An antibody Fv modelled against a SHOCT domain-containing protein

The binder covers a largely helical surface, with both charged and hydrophobic side chains, and the adjoining C-terminal tail of a SHOCT domain-containing protein from the Terrabacteria group. All structures and binding effects here are computed, and none has been measured.

Target, possibly one domain of the protein: MNFFRQLKEIFFMGHLSDLEKQMIERIDQAQDPELKQMYSELEKMLQRGTISEKGYAKMKAMIEERFYV

Starting Fv: VH: QVQLVQSGAEVKKPGASVKVSCKASGYTFDGGNVSWVRQAPGQGIEWMGWITDILDRINYAQKVQGRVTMTTDRSTSTAYMDLRSLRSDDTAVYYCARNTRGQPSSSRQAGVMPVWGQGTTVTVSS VL: DVVMTQSPLSLPVTLGQPASISCRSSQSLLSSSGNNLLNWFQQRPGQSPRRLIYKASNLASGVPDRFSGSGSGTDFTLKISRVEAEDVGFYYCMQNKDGTYTFGGGTKVEIK

Structure prediction before any mutation:
């Protein structure tokens, strides 16, 4: 599955992953304890490559807007 | 309904400090984000900073950085703003404003500064 | 630093007529989340400020629908479709992008 998977990843460069889309949907509905947990994990997930820089920036902004806005 | 009640008026001399309190009443929910602003006589509104317990973050406006400390006490639903080394140009009405999540059935009560305190007049004069 | 510029500084209006207030920012207020982080506040004489509009165009709870907000990026407008006597006071735009808040200089609305 190496060749076809790599092509899909290149095609979605600059787009959010399915995981990132699911996390974004969850941010819209989550209660405060879960949002705090997600916020504390975002940087680690970015460093591990689990989420993209674009996804990190979007989710961080979403959570911060919920709490100090 | 959420209400924010601030401490009473203060008269201070230059060089002193002032600590203004802001107590939420009529509810307990998210302990929340609190912003502090001030309004000098006949002037517009100036942001001083905010504190959020939920994300363990504080942000002070550059103009007051180093002279201000913002804290909260979740057990009393009270926020505090301590401004040190007062000058005559610190004379203003100081407001707290809380971001609230509202009731689950009403998202329109949530967001940036939907609820404001009544204001605390601080006068700094020789 | 984000600079917020309001115009006009003073807006005399006739009851029942429309009014429009402009707010311009020195930087785009479009966040990475896709929201325009611009708010409008009303301060009636002798009162604390009251939120009218958030995220550029969303009407806050308890605010009459004669108030509306529009704009994106750097240019924003607050409109009152039919001014009422209770609308007298000061109006402020405020940006909340990137963790700092900046208010515009204010617009005084008064009945002529």
């Amino acid at each position: 599955m190496n060749f076809f998977r790599q092509l899909k990843e290149i095609f979605f460069m600059g787009h959010l992953s399915d995981l990132e889309k699911q996390m974004i949907e969850r941010i819209d509905q989550a209660q405060d304890p879960e949002l705090k947990q997600m916020y504390s994990e975002l940087e680690k997930m970015l460093q591990r490559g689990t989420i993209s820089e674009k996804g990190y920036a979007k989710m961080k902004a979403m959570i911060e807007e919920r709490f100090y806005v | 309904q959420v209400q924010l009640v601030q401490s009473g008026a203060e008269v201070k001399k230059p060089g002193a400090s002032v600590k203004v309190s802001c107590k939420a009443s009529g509810y307990t929910f998210d302990g929340g984000n609190v912003s502090w602003v001030r309004q000098a006589p006949g002037q517009g509104i100036e942001w001083m900073g905010w504190i959020t317990d939920i994300l363990d973050r504080i942000n002070y406006a550059q103009k007051v950085q180093g002279r201000v400390t913002m804290t909260t006490d979740r057990s009393t639903s009270t926020a505090y703003m301590d401004l040190r080394s007062l000058r005559s140009d610190d004379t203003a009405v100081y407001y707290c404003a809380r971001n609230t999540r509202g009731q689950p059935s009403s998202s329109r009560q949530a967001g940036v500064m939907p609820v404001w305190g009544q204001g605390t007049t601080v006068t700094v004069s020789s | 630093d984000v600079v917020m510029t309001q115009s006009p500084l003073s807006l005399p209006v006739t009851l029942g007529q429309p009014a429009s207030i402009s707010c311009r920012s020195s930087q785009s207020l479009l966040s990475s989340s896709g929201n325009n982080l611009l708010n409008w506040f009303q301060q009636r004489p002798g009162q604390s400020p009251r939120r009218l509009i958030y995220k550029a165009s969303n009407l806050a709870s308890g605010v009459p629908d004669r108030f509306s907000g529009s704009g994106s990026g750097t240019d924003f407008t607050l409109k009152i479709s039919r001014v009422e006597a209770e609308d007298v006071g000061f109006y402020y735009c405020m940006q909340n992008k990137d963790g700092t808040y900046t208010f515009g200089g204010g617009t005084k609305v008064e009945i002529k």

Numbering is sequential along each chain rather than by an antibody scheme. Binder residues are labelled heavy or light, and unlabelled residues belong to the target. Initially, the heavy chain meets Asp32, Lys36, Tyr39, Glu64 and Phe67, light CDR-L1 covers the helix from Ala57 to Glu65, and both chains reach Tyr68. Each round edits the parent, the best design so far, and is compared with it.

1. Heavy I54F leaves predicted affinity about the same. In CDR-H2, heavy Ile54 lies against Lys36 and Phe67, with a backbone hydrogen bond to Lys36. Phenylalanine keeps both neighbours and reaches Asp32 but loses the bond, apparently an even trade. The parent stays.

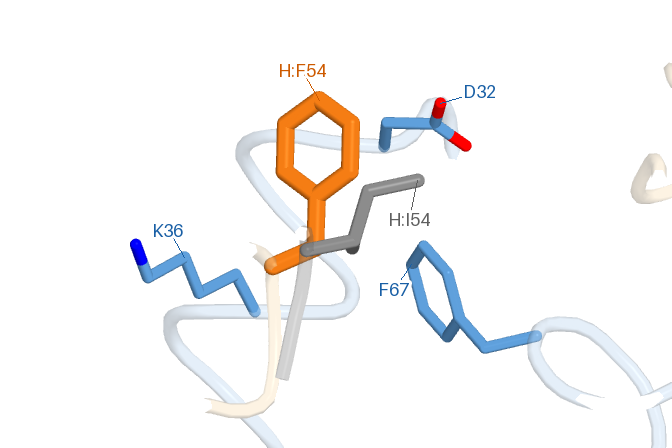
Heavy I54F beside Asp32, Lys36 and Phe67, with the old side chain gray, the new one orange and target residues blue. Each close-up shows one of several predicted models, with close polar atoms joined by dashes; the text follows the consensus of the predictions, so the two can differ.

2. Light S32D + S33Y + Y101L ranks level with the parent and is not kept. In CDR-L1, light Asp32 still touches Ala57. Light Tyr33 retains Met62 but gives up the serine's contact with Ala61 and hydrogen bonds to Lys58 and Glu65. In CDR-L3, light Leu101 loses the tyrosine's bond to the Tyr68 backbone. New contacts, including light Asn96 bonding to the Val69 backbone, may compensate.

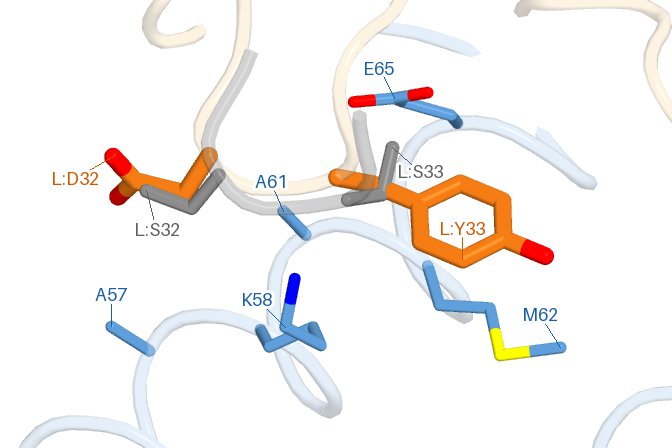
Light S32D + S33Y near Ala57, Lys58, Met62 and Glu65.

3. Heavy T52S + L55P with light L37F is predicted to bind worse and is dropped. In the parent, heavy Thr52 in CDR-H2 has no steady contact, heavy Leu55 rests against Tyr39, Glu64 and Phe67, and light Leu37 in CDR-L1 touches Glu65. The variant cannot be placed reliably, so the cause is uncertain, although proline could distort the loop.

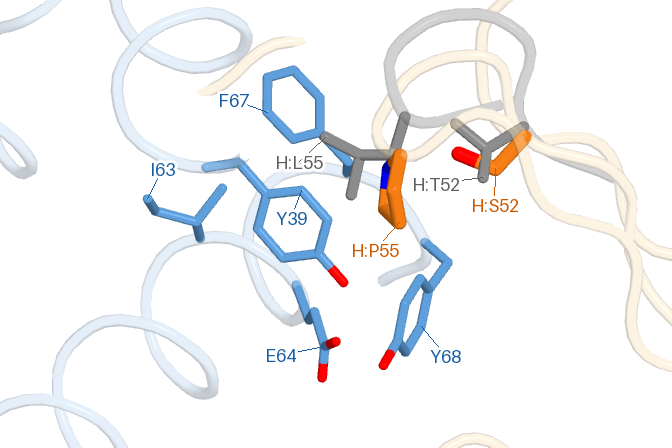
Heavy T52S + L55P laid onto the parent's pose, near Tyr39, Glu64 and Phe67.

4. With light S31A + L37Y + G99P, predicted affinity falls, and the parent stands. Alanine removes the hydroxyl through which light Ser31 bonds to Glu65, tyrosine adds bulk beside that glutamate, and proline stiffens CDR-L3 at a site without steady contact. No dependable pose emerges, and the effects cannot be separated.

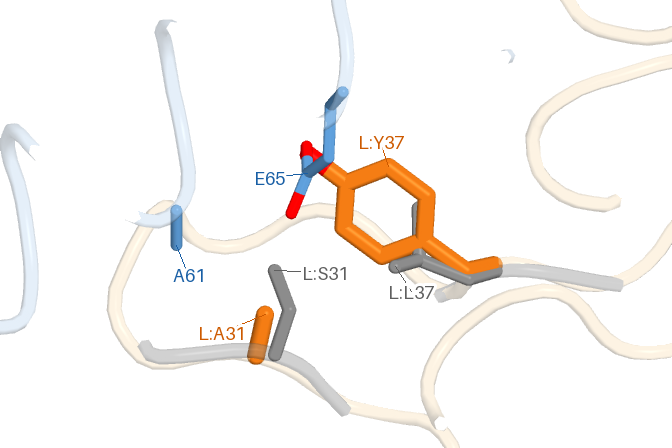
Light S31A + L37Y laid onto the parent's pose, near Ala61 and Glu65.

5. Heavy I54F + R57E + P114A ranks about the same and is set aside. In CDR-H2, heavy Arg57 hydrogen-bonds to Tyr39 and forms a salt bridge with Glu64, while lying near the like charge of Lys60. Glutamate would reverse both charge relationships. Heavy Pro114 in CDR-H3 has no steady contact in the parent. The variant's pose is uncertain, so the tie is unexplained.

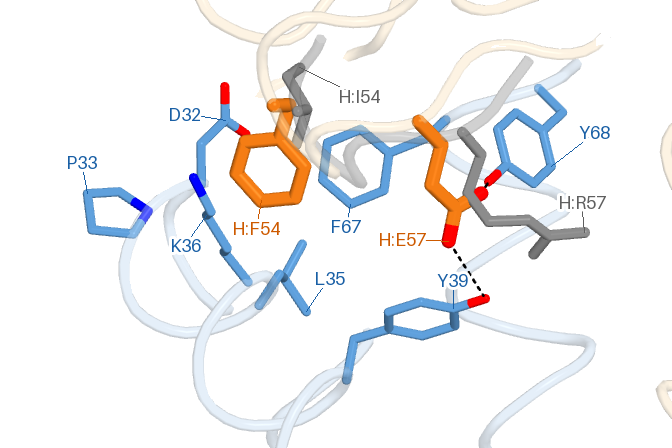
Heavy I54F + R57E near Lys36, Tyr39, Phe67 and Tyr68.

6. Light S32A increases predicted affinity and gives the new parent. Both serine and alanine touch Ala57, whose methyl group plausibly suits a small nonpolar partner. Elsewhere, heavy Leu55 gains contact with Tyr68 and heavy Arg57 hydrogen-bonds to it, so part of the benefit may be indirect.

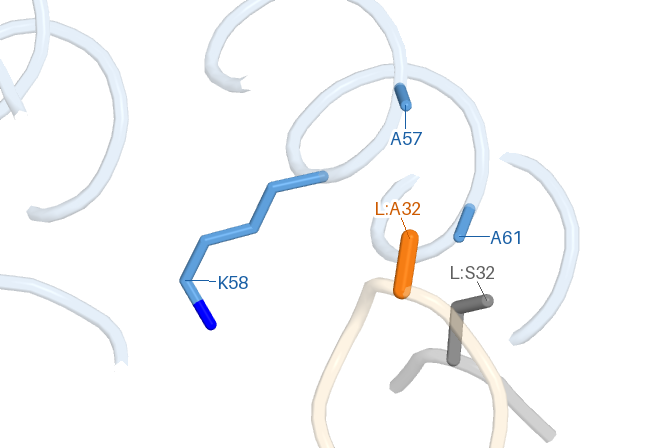
Light S32A beside Ala57, Lys58 and Ala61.

7. Heavy R57V is expected to hurt and is discarded. Valine cannot supply the arginine's hydrogen bonds to Tyr39 and Tyr68 or its salt bridge with Glu64. That loss is a possible cause, but the new pose is unreliable, and the tie in round 5 suggests that arginine is not indispensable in every context.

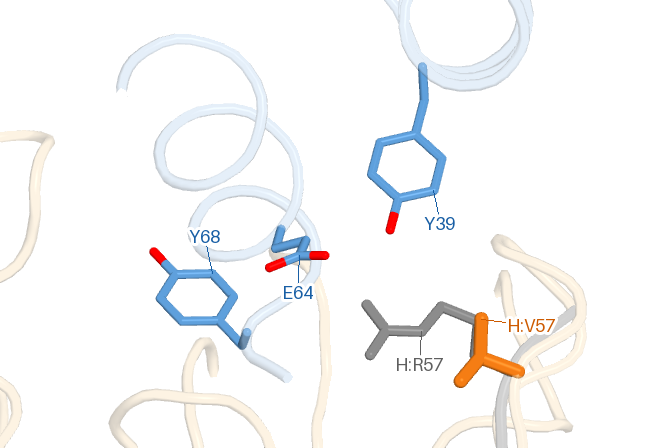
Heavy R57V near Tyr39, Glu64 and Tyr68.

8. Heavy V112Y raises predicted affinity sharply and is carried forward. In CDR-H3, heavy Val112 touches Val69, yet the tyrosine has no steady target contact. The pose shifts: heavy Thr52 meets Phe67 and light framework Arg51 bonds to the Val69 backbone, while heavy Asn33, Leu55 and Arg57 let go of Tyr68. Heavy Arg101 also approaches the like charge of Arg66. The ring probably acts indirectly, by changing how the Fv sits on the tail.

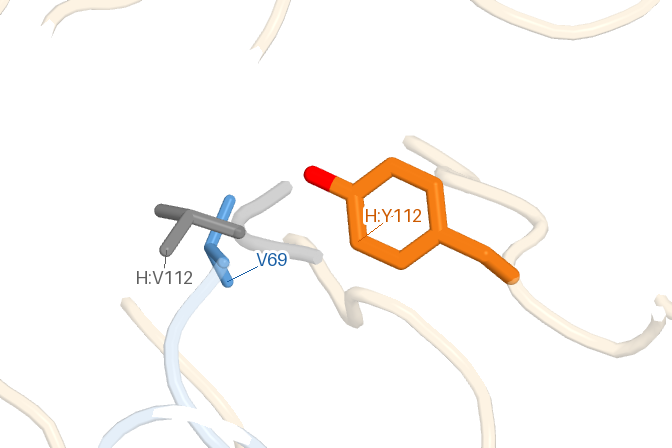
Heavy V112Y near Val69, with the old binder laid onto the new pose.

9. Heavy S35K + T52S + R101L ranks far lower and is dropped. In CDR-H1, heavy Lys35 keeps the serine's contact with Val69 and adds Tyr68 and a bond to the Phe67 backbone. Heavy Ser52, however, loses Phe67, and heavy Leu101 in CDR-H3 only grazes Asp32, where arginine makes a salt bridge. Heavy Asn99 also loses its bond to the Tyr68 backbone. These losses may outweigh the gains, though no edit is isolated.

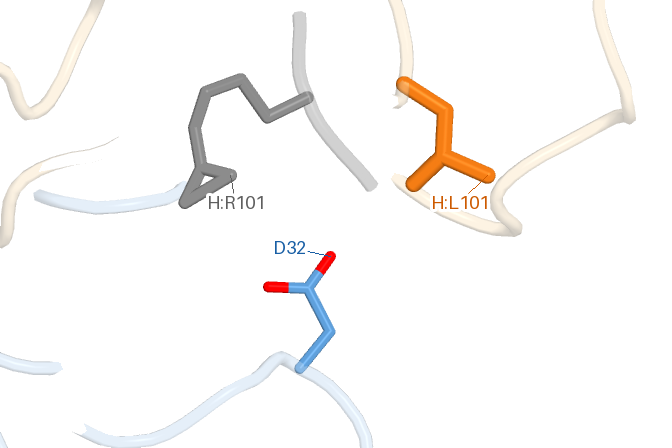
Heavy R101L near Asp32, with the old binder laid onto the new pose.

10. For heavy Q103R with light S33Y + Y101M, predicted affinity decreases steeply, so the parent remains. In CDR-H3, heavy Gln103 brushes Asp32, while the arginine finds no steady partner. Light Tyr33 lies along the helix without the serine's bonds to Lys58 and Glu65, and light Met101 touches Val69 without the tyrosine's bond to its backbone. Lost hydrogen bonds are a plausible cause, although similar losses are tolerated in round 2.

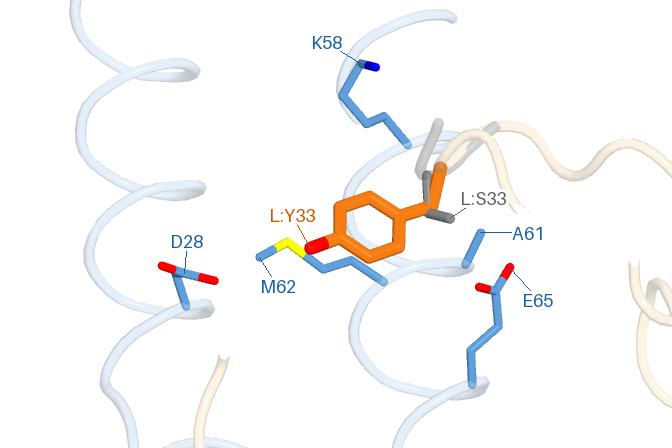
Light S33Y near Lys58, Ala61, Met62 and Glu65.

11. Light A32G is predicted to bind worse, and alanine stays. Glycine gives up Ala57 and only skims Lys58, Ala61 and Glu65, while heavy Arg57 loses its bond to Tyr39. The methyl group may both fill space and steady the loop.

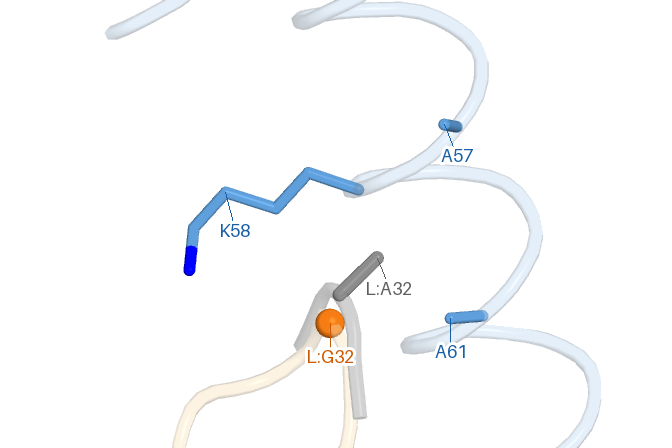
Light A32G beside Ala57, Lys58 and Ala61.

12. Heavy L55S lowers predicted affinity and is not kept. Leucine spans Tyr39 and Phe67, whereas serine reaches only Tyr39. The pose shifts and heavy Asp53 gains a salt bridge with Lys36, but heavy framework Arg74 nears that same positive charge. The two aromatic rings seem to favor a larger hydrophobic partner.

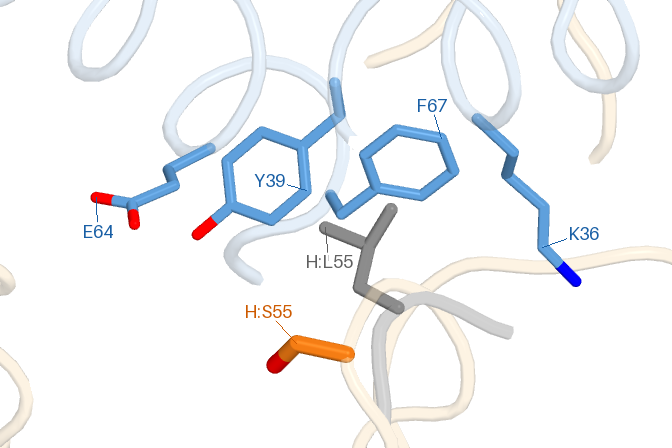
Heavy L55S near Lys36, Tyr39, Glu64 and Phe67.

13. Heavy T52N with light N96S + D98G is expected to help and becomes the parent. Heavy Asn52 keeps the threonine's contact with Phe67. In CDR-L3, light Ser96 exchanges the asparagine's bond to the Val69 backbone for contact with Tyr68, which position 98 of that chain grazes before and after. Light framework Phe41 now meets Val69, and heavy Leu55 meets Glu64. Smaller CDR-L3 residues may accommodate the tail better, but the credit belongs to the set.

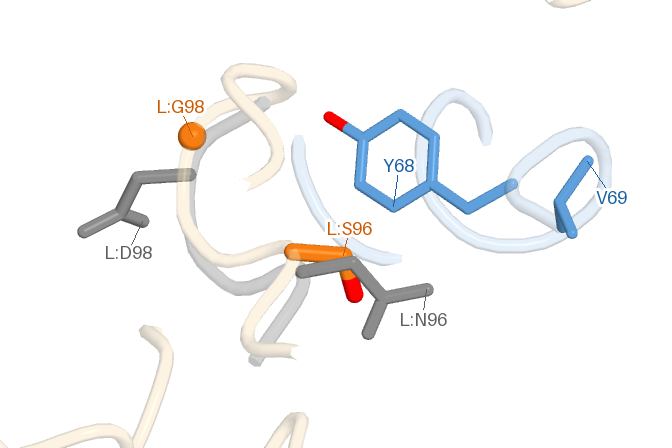
Light N96S + D98G beside Tyr68 and Val69.

14. Heavy N33A ranks much lower and is discarded. In CDR-H1, heavy Asn33 lies against Phe67, while alanine merely brushes Tyr68. The pose moves, and despite new tail contacts, heavy Asn52 loses Phe67, heavy Leu55 loses Ile63 and heavy Pro114 loses Val69. The asparagine probably helps hold this arrangement together.

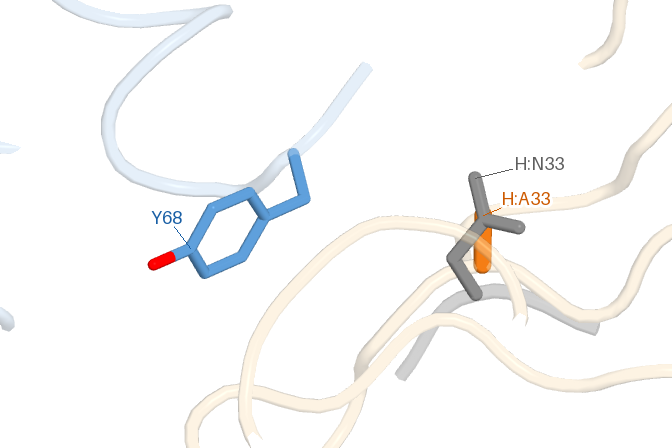
Heavy N33A near Tyr68, with the old binder laid onto the new pose.

15. Light L37Y makes predicted affinity fall sharply, and leucine stays. Tyrosine keeps the contact with Glu65 and adds a hydrogen bond to it, while light Ser33 loses Ala61. The contacts do not readily explain so large a drop. An aromatic ring may crowd CDR-L1, which would also fit rounds 3 and 4.

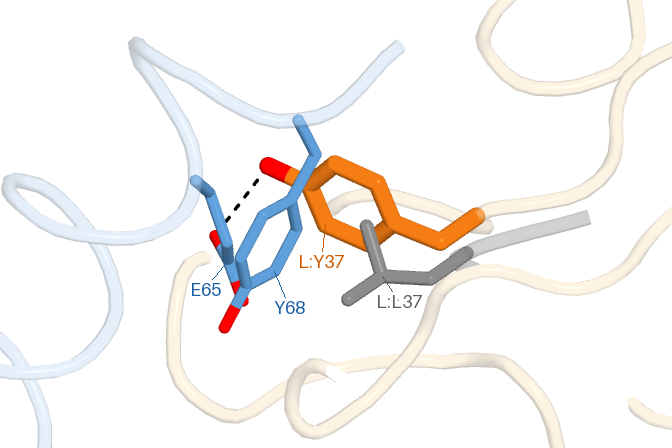
Light L37Y beside Glu65 and Tyr68.

16. Heavy G102L has little predicted effect and is not adopted. Neither residue makes steady target contact from this CDR-H3 site. Heavy Arg101 gains contact with Asp32 and heavy Tyr112 with Arg66, while heavy Pro114 loses Val69, changes that appear to balance.

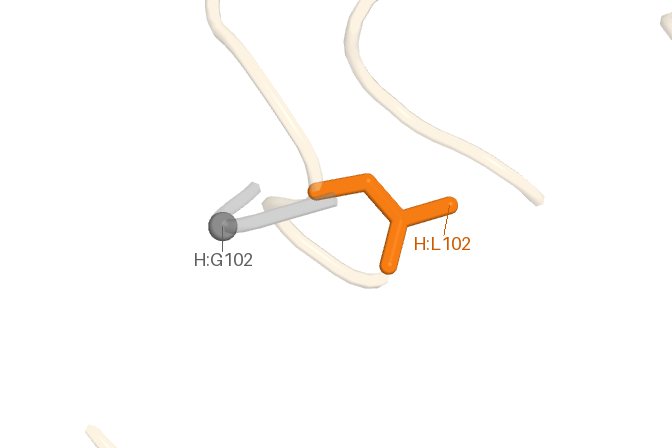
Heavy G102L, with no target residue close enough to be drawn.

17. With heavy I54L, predicted affinity holds steady, and the parent is retained. Leucine keeps the isoleucine's contacts with Asp32 and Phe67 and adds Lys36, while heavy Asn52 loses Phe67. As in round 1, the site seems to accept different hydrophobic shapes.

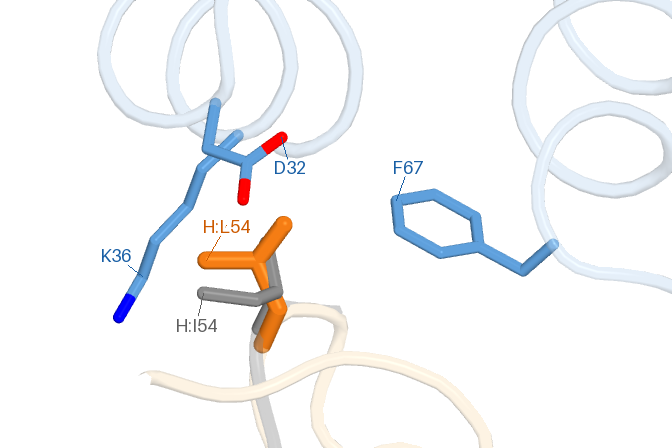
Heavy I54L beside Asp32, Lys36 and Phe67.

The best design comes from round 13 and carries heavy T52N + V112Y and light S32A + N96S + D98G. It is predicted to bind far better than the start, with a confidently modelled interface.

Final Fv: VH: QVQLVQSGAEVKKPGASVKVSCKASGYTFDGGNVSWVRQAPGQGIEWMGWINDILDRINYAQKVQGRVTMTTDRSTSTAYMDLRSLRSDDTAVYYCARNTRGQPSSSRQAGYMPVWGQGTTVTVSS VL: DVVMTQSPLSLPVTLGQPASISCRSSQSLLSASGNNLLNWFQQRPGQSPRRLIYKASNLASGVPDRFSGSGSGTDFTLKISRVEAEDVGFYYCMQSKGGTYTFGGGTKVEIK

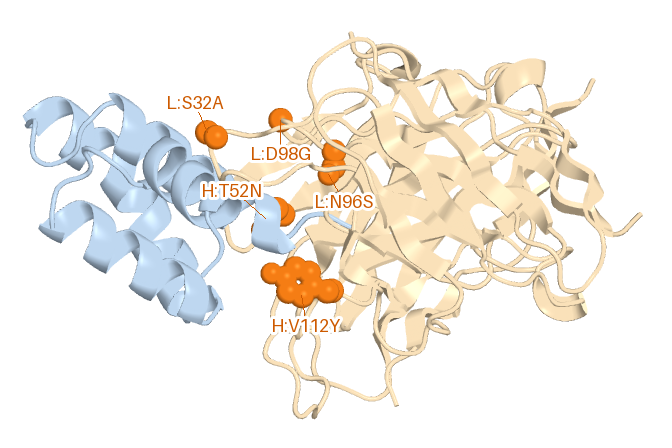
The final complex, with the target pale blue, the binder pale orange and side chains that differ from the start as orange spheres.

The predictions favor a binder that surrounds Phe67 and holds the tail. Around Phe67 and Tyr39, they favor heavy Asn33, a sizeable hydrophobic residue at heavy 55, and any of isoleucine, leucine or phenylalanine at heavy 54. Heavy Arg57 suits Tyr39 and Glu64, though the evidence is less firm. The Tyr68 and Val69 backbone takes hydrogen bonds from heavy Asn99 and light Arg51 and Tyr101. Tyrosine at heavy 112 brings the largest predicted gain, apparently indirectly, and light Ser96 and Gly98 are supported only together with heavy Asn52.

Along the helix, the models favor compact side chains: light Ala32 against Ala57, and light Ser31 and Ser33 bonding to Glu65 beside light Leu37. They argue against aromatic bulk at light 37, glycine at light 32, valine at heavy 57, and shrinking heavy 33 or 55. An added hydrogen bond or salt bridge does not by itself ensure better predicted binding.